Design review of an antibody Fv against the CBM2 domain of exoglucanase A

The site on the CBM2 domain of Cellulomonas fimi exoglucanase A posed a problem of polar recognition. A tryptophan lay among strands and loops rich in asparagine, threonine, serine and glycine, with little charge nearby. Such groups are well hydrated, so a binder covering them has to compensate for the hydrogen bonds they give up with water.

Target sequence: QAATSGGCTVKYSASSWNTGFTGTVEVKNNGTAALNGWTLGFSFADGQKVSQGWSAEWSQSGTAVTAKNAPWNGTLAAGSSVSIGFNGTHNGTNTAPTAFTLNGVACTLG

Starting design: VH: QVQLVQSGAEVKKPGASVKVSCKASGYTFTDYFMHWVRQAPGQGLEWMGRINSDRGTTKYAPRLQDRVTMTRDTSTSTVYMELSSLRSEDTAVYYCAREKFYSDSGIDVWGQGTTVTVSS VL: DVVMTQSPLSLPVTLGQPASISCKSSQSLLNGNGNLLLNWFQQRPGQSPRRLIYKASDRDSGVPDRFSGSGSGTDFTLKISRVEAEDVGVYYCMQSFSSSFTFGQGTRLEIK

A model of the two together, with the target as the first chain:
């Protein structure tokens, strides 16, 4: 993917309560071309679960989480960002993910 | 039926340690946190900390974190709370109390309490 | 820590009359699921606490319907519509929003 060598930047934050949290994710396309369809991937270290999410089609298998674009936000222009979010659960420890991919390409943390 | 049965009353001298047990029955032990809450004579309730009965991880009240240790034994469905360097201000009834994971419902069931008296 | 403040601390009530206890938190107890993470407990003389209310307004099983809870954000109320003799005791609110739980100071209800 030579046209996307500039990569992506992900900013992740969580607002936690006792055994749950709201995660907010901003994904920036640092490449020179628009993405037409995107899938964000990451993994939880502490057994967190996505319970429901918005602005993307969220799914989870074990520790691995994917967020695929919604029908209305699948075009992510070069230099643009999209914000997505979810509610999740944790059982006492809620370490943020440390690695993200966008369409399989590693992103930098913002 | 859900029960939390605690060990019996203790009399201790200042500087000693006490270890109180709480045996759970009637539910899936590893689906819950176990909290410990104490109540000095004539006073209100003070949260001491909690243990994840499944993972064994803990969170303690900052005022007590240097002196309190909580452990659990999943094979006997029992949680232990140990408080060290006892002083007269630690005289209280100590309760265990459970909280179901992910329920947003806080504490639902309490043990019968264990009186700990610290006197010289 | 989340500070929980109850008022009044002492509540003498005539048998058969209503009672109302206020609990205020130093921060919102509303979580991302839309739930208010507040419990009410009753402690009768010489007994362990008993849960009356969870999620600010949901009555626990076996709790008489004369007990009701309400609130929003930081302000919460426990009401007893008609106080009975067995209601004597101390009532505590507790927040479970933080992983470190905190209680109000307690309200002692007495029949005058």
């Amino acid at each position: 993917q030579a046209a996307t060598s500039g990569g992506c930047t992900v900013k992740y934050s969580a607002s936690s309560w006792n055994t749950g949290f709201t995660g907010t994710v901003e994904v920036k396309n640092n490449g020179t071309a628009a993405l037409n369809g995107w899938t964000l991937g990451f993994s939880f270290a502490d057994g967190q679960k996505v319970s429901q999410g918005w602005s993307a089609e969220w799914s989870q298998s074990g520790t691995a989480v994917t967020a695929k674009n919604a029908p209305w936000n699948g075009t992510l222009a070069a230099g643009s960002s999209v914000s997505i979010g979810f509610n999740g659960t944790h059982n006492g420890t809620n370490t943020a993910p440390t690695a993200f991919t966008l369409n399989g390409v590693a992103c930098t943390l913002g | 039926q859900v029960q939390l049965v605690q060990s019996g009353a203790e009399v201790k001298k200042p500087g000693a340690s006490v270890k109180v047990s709480c045996k759970a029955s009637g539910y899936t032990f590893t689906d819950y946190f176990m909290h410990w809450v104490r109540q000095a004579p004539g006073q209100g309730l003070e949260w001491m900390g909690r243990i994840n009965s499944d993972r064994g991880t803990t969170k303690y009240a900052p005022r007590l974190q240097d002196r309190v240790t909580m452990t659990r034994d999943t094979s006997t469905s029992t949680v232990y709370m140990e408080l060290s360097s006892l002083r007269s201000e630690d005289t209280a009834v100590y309760y265990c109390a459970r909280e179901k994971f992910y329920s947003d419902s806080g504490i639902d069931v309490w043990g019968q309490g264990t009186t700990v008296t610290v006197s010289s | 820590d989340v500070v929980m403040t109850q008022s009044p601390l002492s509540l003498p009530v005539t048998l058969g009359q209503p009672a109302s206890i206020s609990c205020k938190s130093s921060q919102s107890l509303l979580n991302g699921n839309g739930n208010l993470l507040l419990n009410w407990f009753q402690q009768r003389p010489g007994q362990s606490p008993r849960r009356l209310i969870y999620k600010a307004s949901d009555r626990d099983s076996g709790v008489p319907d004369r007990f009701s809870g309400s609130g929003s954000g930081t302000d919460f109320t426990l009401k007893i519509s008609r106080v009975e003799a067995e209601d004597v005791g101390v009532y505590y609110c507790m927040q479970s929003f933080s992983s470190s739980f905190t209680f109000g100071q307690g309200t002692r209800l007495e029949i005058k």

All structures and changes in binding here were predicted by a computational model, and none was measured. Residues are numbered sequentially along each chain, without an antibody numbering scheme. Each round was made from, and compared with, the best design so far, called the parent.

Round 1. Light-chain N33->L, in CDR-L1, made the design less likely to bind, by the model. The asparagine had only grazed target W17 and N87, and leucine rested against both. New heavy-chain contacts also formed, but the backbone of light-chain G32 lost its hydrogen bond to target N87, which may have outweighed the gains.

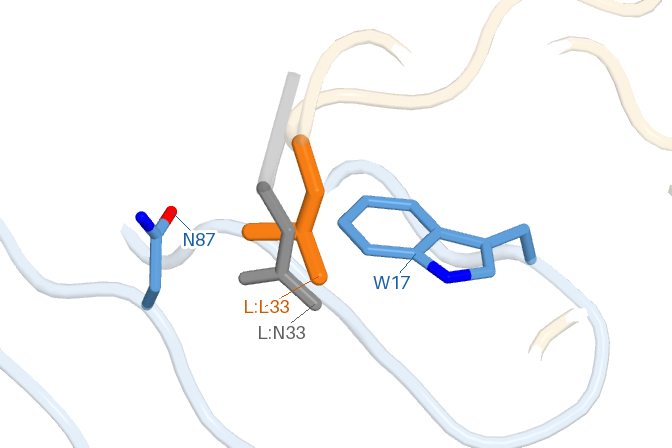
Light-chain N33->L beside target W17 and N87, with the old side chain in gray, the new one in orange and target residues in blue. Each close-up shows one of several predicted models, with close polar atoms joined by dashes; the text follows the consensus of the predictions, so the two can differ.

Round 2. For heavy-chain E99->T, in CDR-H3, the predicted effect was strongly negative. Glutamate had hydrogen-bonded to target N18, and with threonine the antibody could not be placed reliably. The short, branched side chain may have been unable to reach that partner.

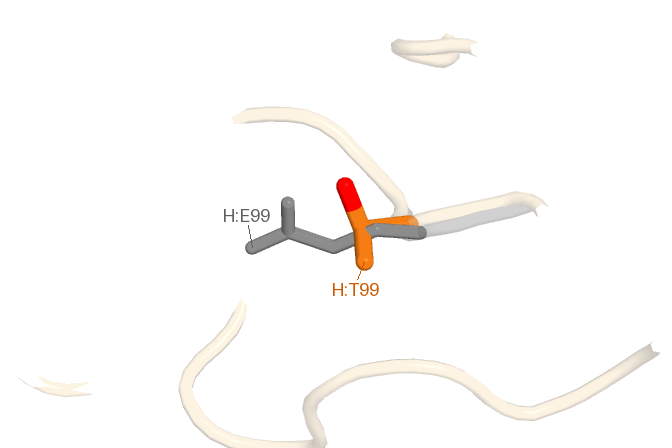
Heavy-chain E99->T, with the old binder laid onto the new pose and no target residue near enough to draw.

Round 3. Heavy-chain Y102->N, in CDR-H3, had a neutral predicted effect, and the parent stayed. Tyrosine had lain against target T19, T89, H90 and N91. Asparagine kept the T89 contact and hydrogen-bonded to T19 through its backbone and side chain, apparently making up for the lost ring.

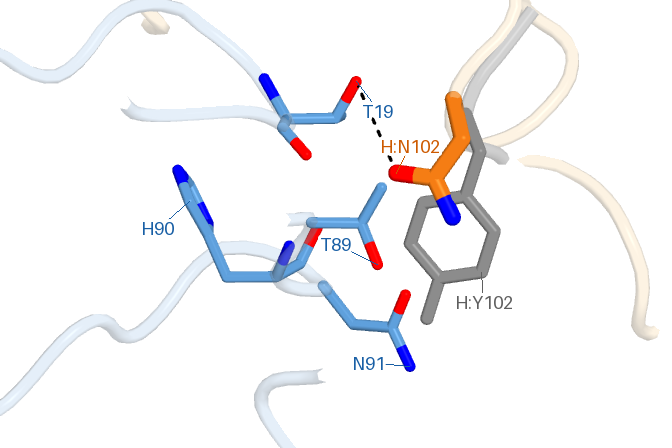
Heavy-chain Y102->N with target T19, T89, H90 and N91.

Round 4. Light-chain G32->W/S96->H left the design far less likely to bind, by the model. In the parent, the CDR-L1 glycine bonded through its backbone to target N87, and the CDR-L3 serine brushed target N18. The variant gave no dependable complex. Crowding by tryptophan was plausible, but neither substitution was tested alone.

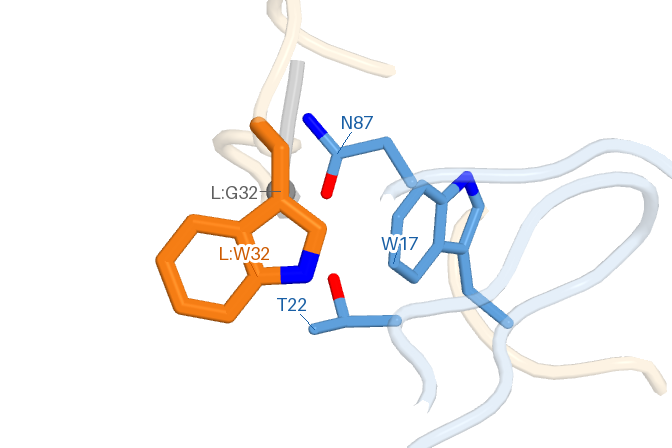
Light-chain G32->W with target W17, T22 and N87.

Round 5. With light-chain S98->Q, in CDR-L3, predicted binding was essentially unchanged, and the parent was retained. Both side chains merely skimmed target N18. Hydrogen bonds to target N87 and N91 appeared elsewhere, while light-chain F101 lost its contact with target N18.

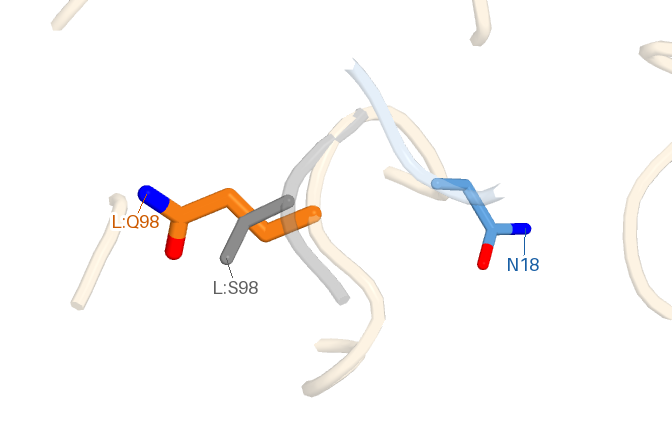
Light-chain S98->Q near target N18.

Round 6. Heavy-chain Y102->E left the design about as likely to bind, by the model, and was not carried forward. In place of the ring's broad contact, glutamate formed a salt bridge with target K49 and hydrogen bonds to target T89 and N91, while still resting against T89. Polar bonds again seemed an even trade for aromatic packing here.

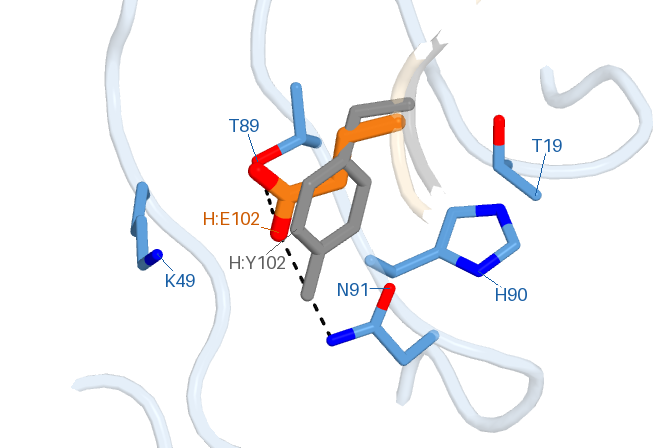
Heavy-chain Y102->E with target T19, K49, T89, H90 and N91.

Round 7. The predicted effect of heavy-chain F33->T, in CDR-H1, was large and negative. Phenylalanine had sat against target T19 and N91, which belong to separate loops. The new pose was too uncertain to interpret, but threonine was probably too small to span them.

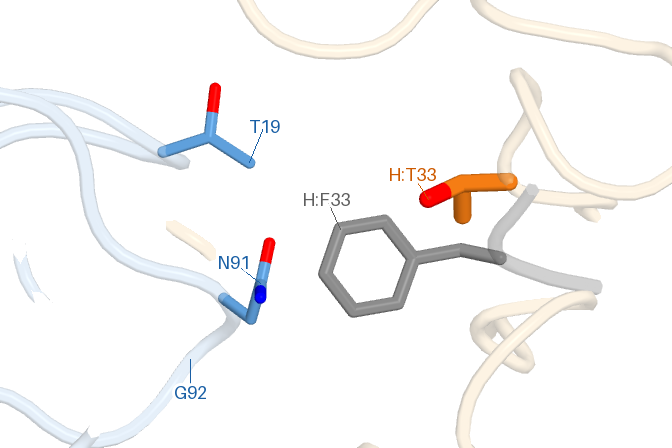
Heavy-chain F33->T with target T19, N91 and G92.

Round 8. Heavy-chain D104->M/light-chain N33->F was predicted to be neutral, and the pair was not kept. Both original residues had made only glancing contact. The CDR-H3 methionine met target W17 and T19, with a backbone hydrogen bond to the latter, and the phenylalanine covered target W17, S51, N87 and G88. Among other shifts, light-chain G32 lost its bond to target N87 and heavy-chain F33 left target T19, perhaps cancelling the added packing.

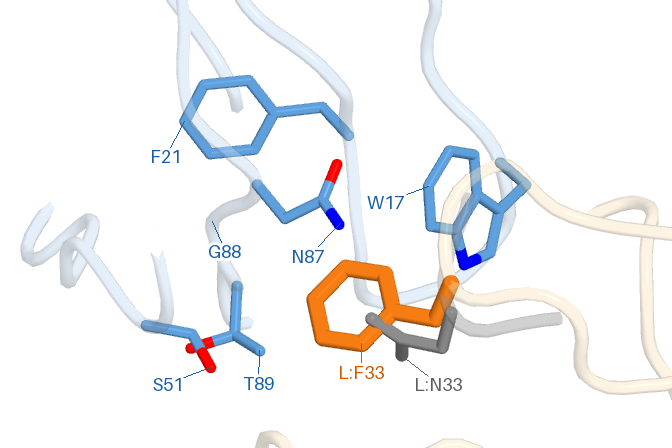
Light-chain N33->F with target W17, F21, S51, N87, G88 and T89.

Round 9. Light-chain S96->D/F97->Y, in CDR-L3, made the design more likely to bind, by the model, and this became the parent. Aspartate, like serine, only brushed target N18. Tyrosine preserved the ring contact with target W17 and the backbone-to-backbone hydrogen bond with target N18. The contacts did not explain the gain, and neither substitution could be credited alone.

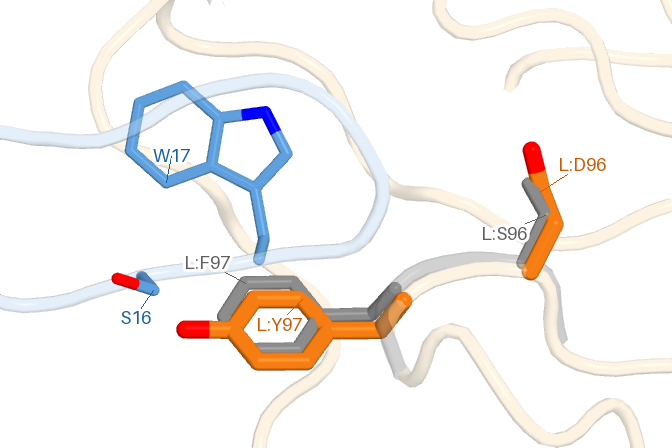
Light-chain S96->D/F97->Y with target S16 and W17.

Round 10. Light-chain N33->F, now made singly, had a positive predicted effect and joined the parent. Where asparagine had hardly reached the target, the ring lay across its strand residues W17, S51, Q52, N87, G88 and T89, probably a good match for a broad, flat side chain. Unlike in round 8, light-chain G32 kept its bond to target N87. The different outcome could have reflected the absent methionine or the altered CDR-L3.

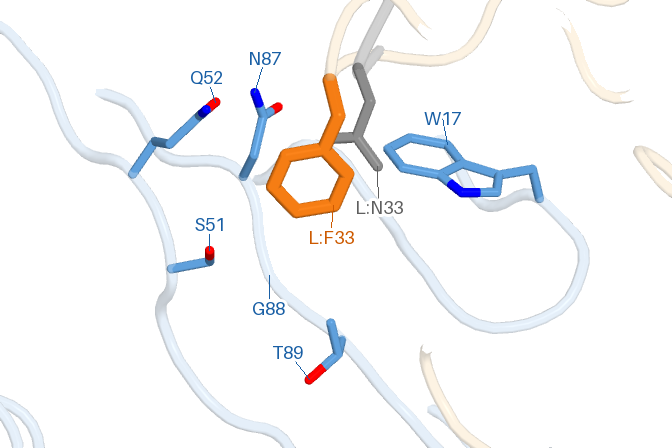
Light-chain N33->F with target W17, S51, Q52, N87, G88 and T89.

Round 11. Heavy-chain K100->E, in CDR-H3, made no appreciable difference to predicted binding and was dropped. Neither residue engaged the target consistently, which may be why reversing the charge mattered little. Nearby, heavy-chain D104 gained hydrogen bonds to target W17 and T19 without evident benefit.

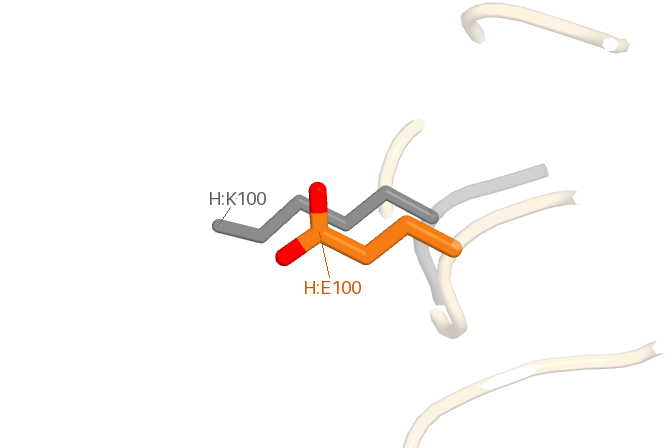
Heavy-chain K100->E, with no target residue close enough to be shown.

Round 12. After light-chain N31->E, in CDR-L1, the model rated the design less likely to bind. Both residues lay against target W17, but light-chain G32 lost its bond to target N87, light-chain F33 left target S51, and heavy-chain F33 left target T19. The longer, charged side chain may have shifted the fit at a cost that new heavy-chain contacts did not repay.

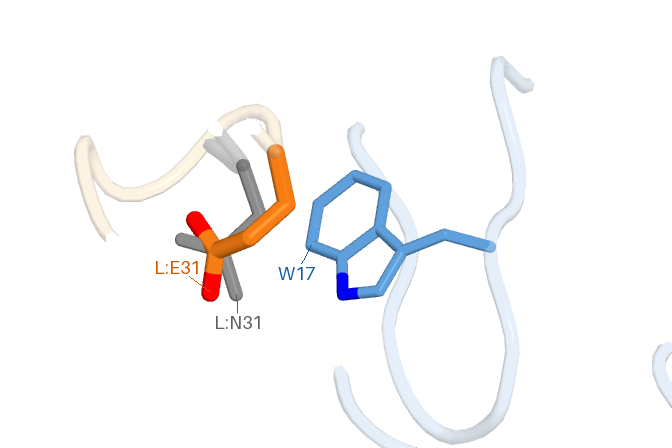
Light-chain N31->E beside target W17.

Round 13. Light-chain F33->H had a sharply negative predicted effect. Histidine stayed against target W17 and N87 and hydrogen-bonded to the backbone of target F21 and G88, but gave up the wider packing. Light-chain G32 also lost its bond to target N87, and light-chain F101 its contact with target N18. Burying a polar ring may have cost more than its bonds returned.

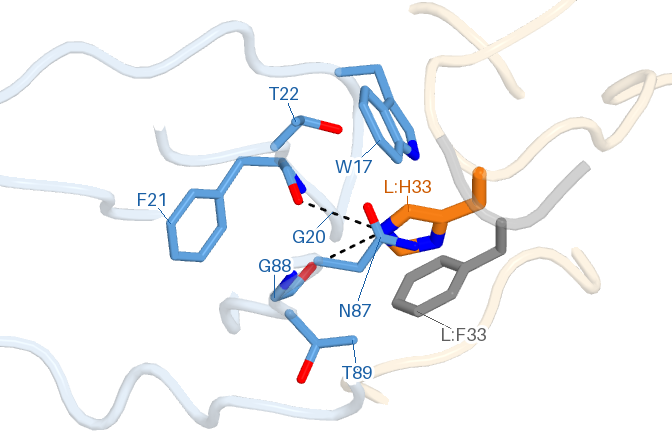
Light-chain F33->H with target W17, G20, F21, T22, N87, G88 and T89.

Round 14. By the model, heavy-chain F33->S made binding far less likely. The ring's contacts with target T19 and N91 vanished, and serine found no lasting partner. CDR-L1 also loosened at target S51, Q52 and N87. Together with round 7, this suggested that the ring steadied the whole interface in a way small hydroxyl side chains could not.

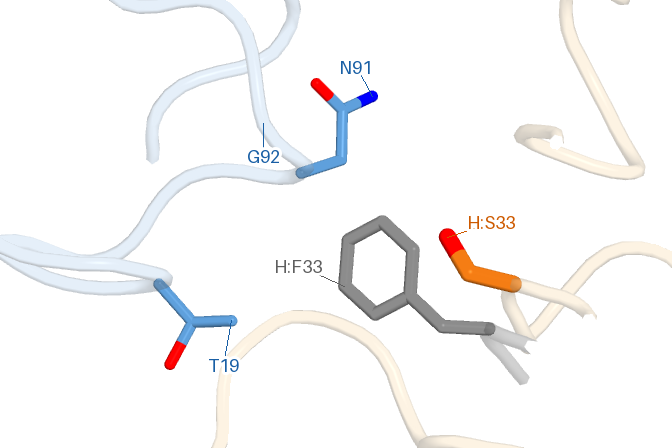
Heavy-chain F33->S with target T19, N91 and G92.

Round 15. For light-chain F33->V, the predicted effect was negative. Valine reached only target W17 and N87, and light-chain G32 again lost its hydrogen bond. This echoed leucine in round 1 and implied that hydrophobicity without the ring's breadth was not enough.

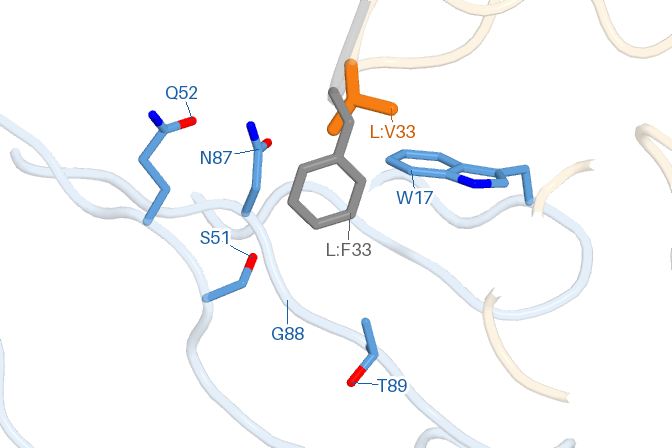
Light-chain F33->V with target W17, S51, Q52, N87, G88 and T89.

Round 16. Light-chain G32->N left the design slightly less likely to bind, by the model. Asparagine retained the backbone bond to target N87 and added contact with target W17 and a hydrogen bond to target T22. These contacts did not account for the decline; the loop may have preferred a conformation easier for glycine.

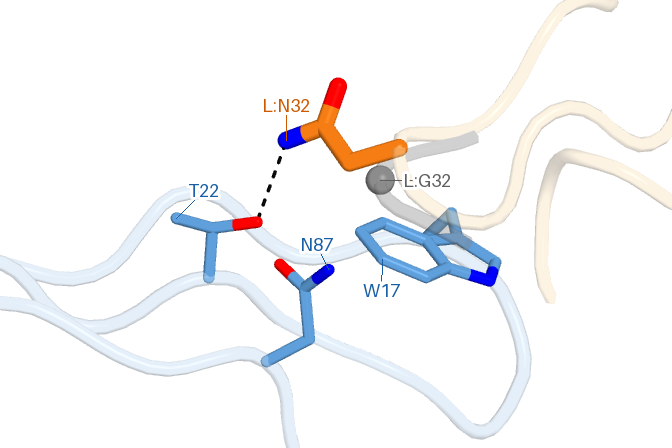
Light-chain G32->N with target W17, T22 and N87.

Round 17. The predicted effect of heavy-chain E99->N was positive, and the substitution was kept. Asparagine hydrogen-bonded to target N18 as glutamate had. Along the same loop, heavy-chain Y102 gained contact with target K49 and hydrogen bonds to the backbone of target G47 and H90. The amide may have preserved a bond that threonine could not, while avoiding a buried charge and letting CDR-H3 settle closer.

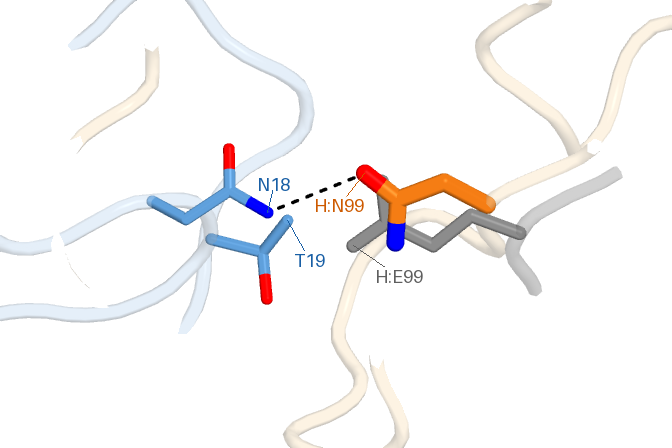
Heavy-chain E99->N with target N18 and T19.

The best design came from round 17 and combined heavy-chain E99->N with light-chain N33->F/S96->D/F97->Y. By the model, it was far more likely to bind than the starting design, and its interface was predicted with confidence.

Final design: VH: QVQLVQSGAEVKKPGASVKVSCKASGYTFTDYFMHWVRQAPGQGLEWMGRINSDRGTTKYAPRLQDRVTMTRDTSTSTVYMELSSLRSEDTAVYYCARNKFYSDSGIDVWGQGTTVTVSS VL: DVVMTQSPLSLPVTLGQPASISCKSSQSLLNGFGNLLLNWFQQRPGQSPRRLIYKASDRDSGVPDRFSGSGSGTDFTLKISRVEAEDVGVYYCMQDYSSSFTFGQGTRLEIK

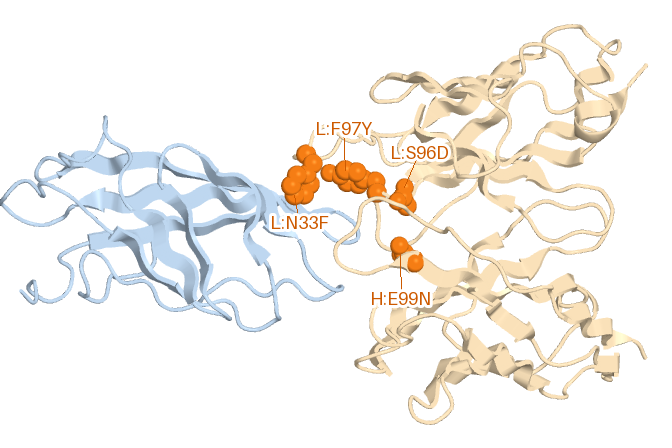
The whole final complex, with the target in pale blue, the binder in pale orange and side chains that differ from the start as orange spheres.

The predictions favored aromatic cover on both the strand and loop parts of this polar site. On the strands, light-chain position 33 did best as phenylalanine, with light-chain N31, L37 and Y97 helping to surround target W17; Y97 was supported only in combination with light-chain D96. On the loops, heavy-chain position 33 favored its phenylalanine against target N91. Target N18 was best served by a neutral amide at heavy-chain position 99, alongside hydrogen bonds from heavy-chain R50 and the light-chain Y97 backbone and packing from light-chain F101. Heavy-chain position 102 was more permissive, accepting tyrosine, asparagine or glutamate in the starting background.

The predictions also favored keeping light-chain G32 and its backbone bond to target N87, since no variant that lost this bond improved. They argued against small hydroxyl residues at heavy-chain 33, threonine at heavy-chain 99, glutamate at light-chain 31, and histidine or branched aliphatic residues at light-chain 33. Extra contacts alone were a poor guide: the predicted gains came when the existing hydrogen bonds and ring contacts stayed in place.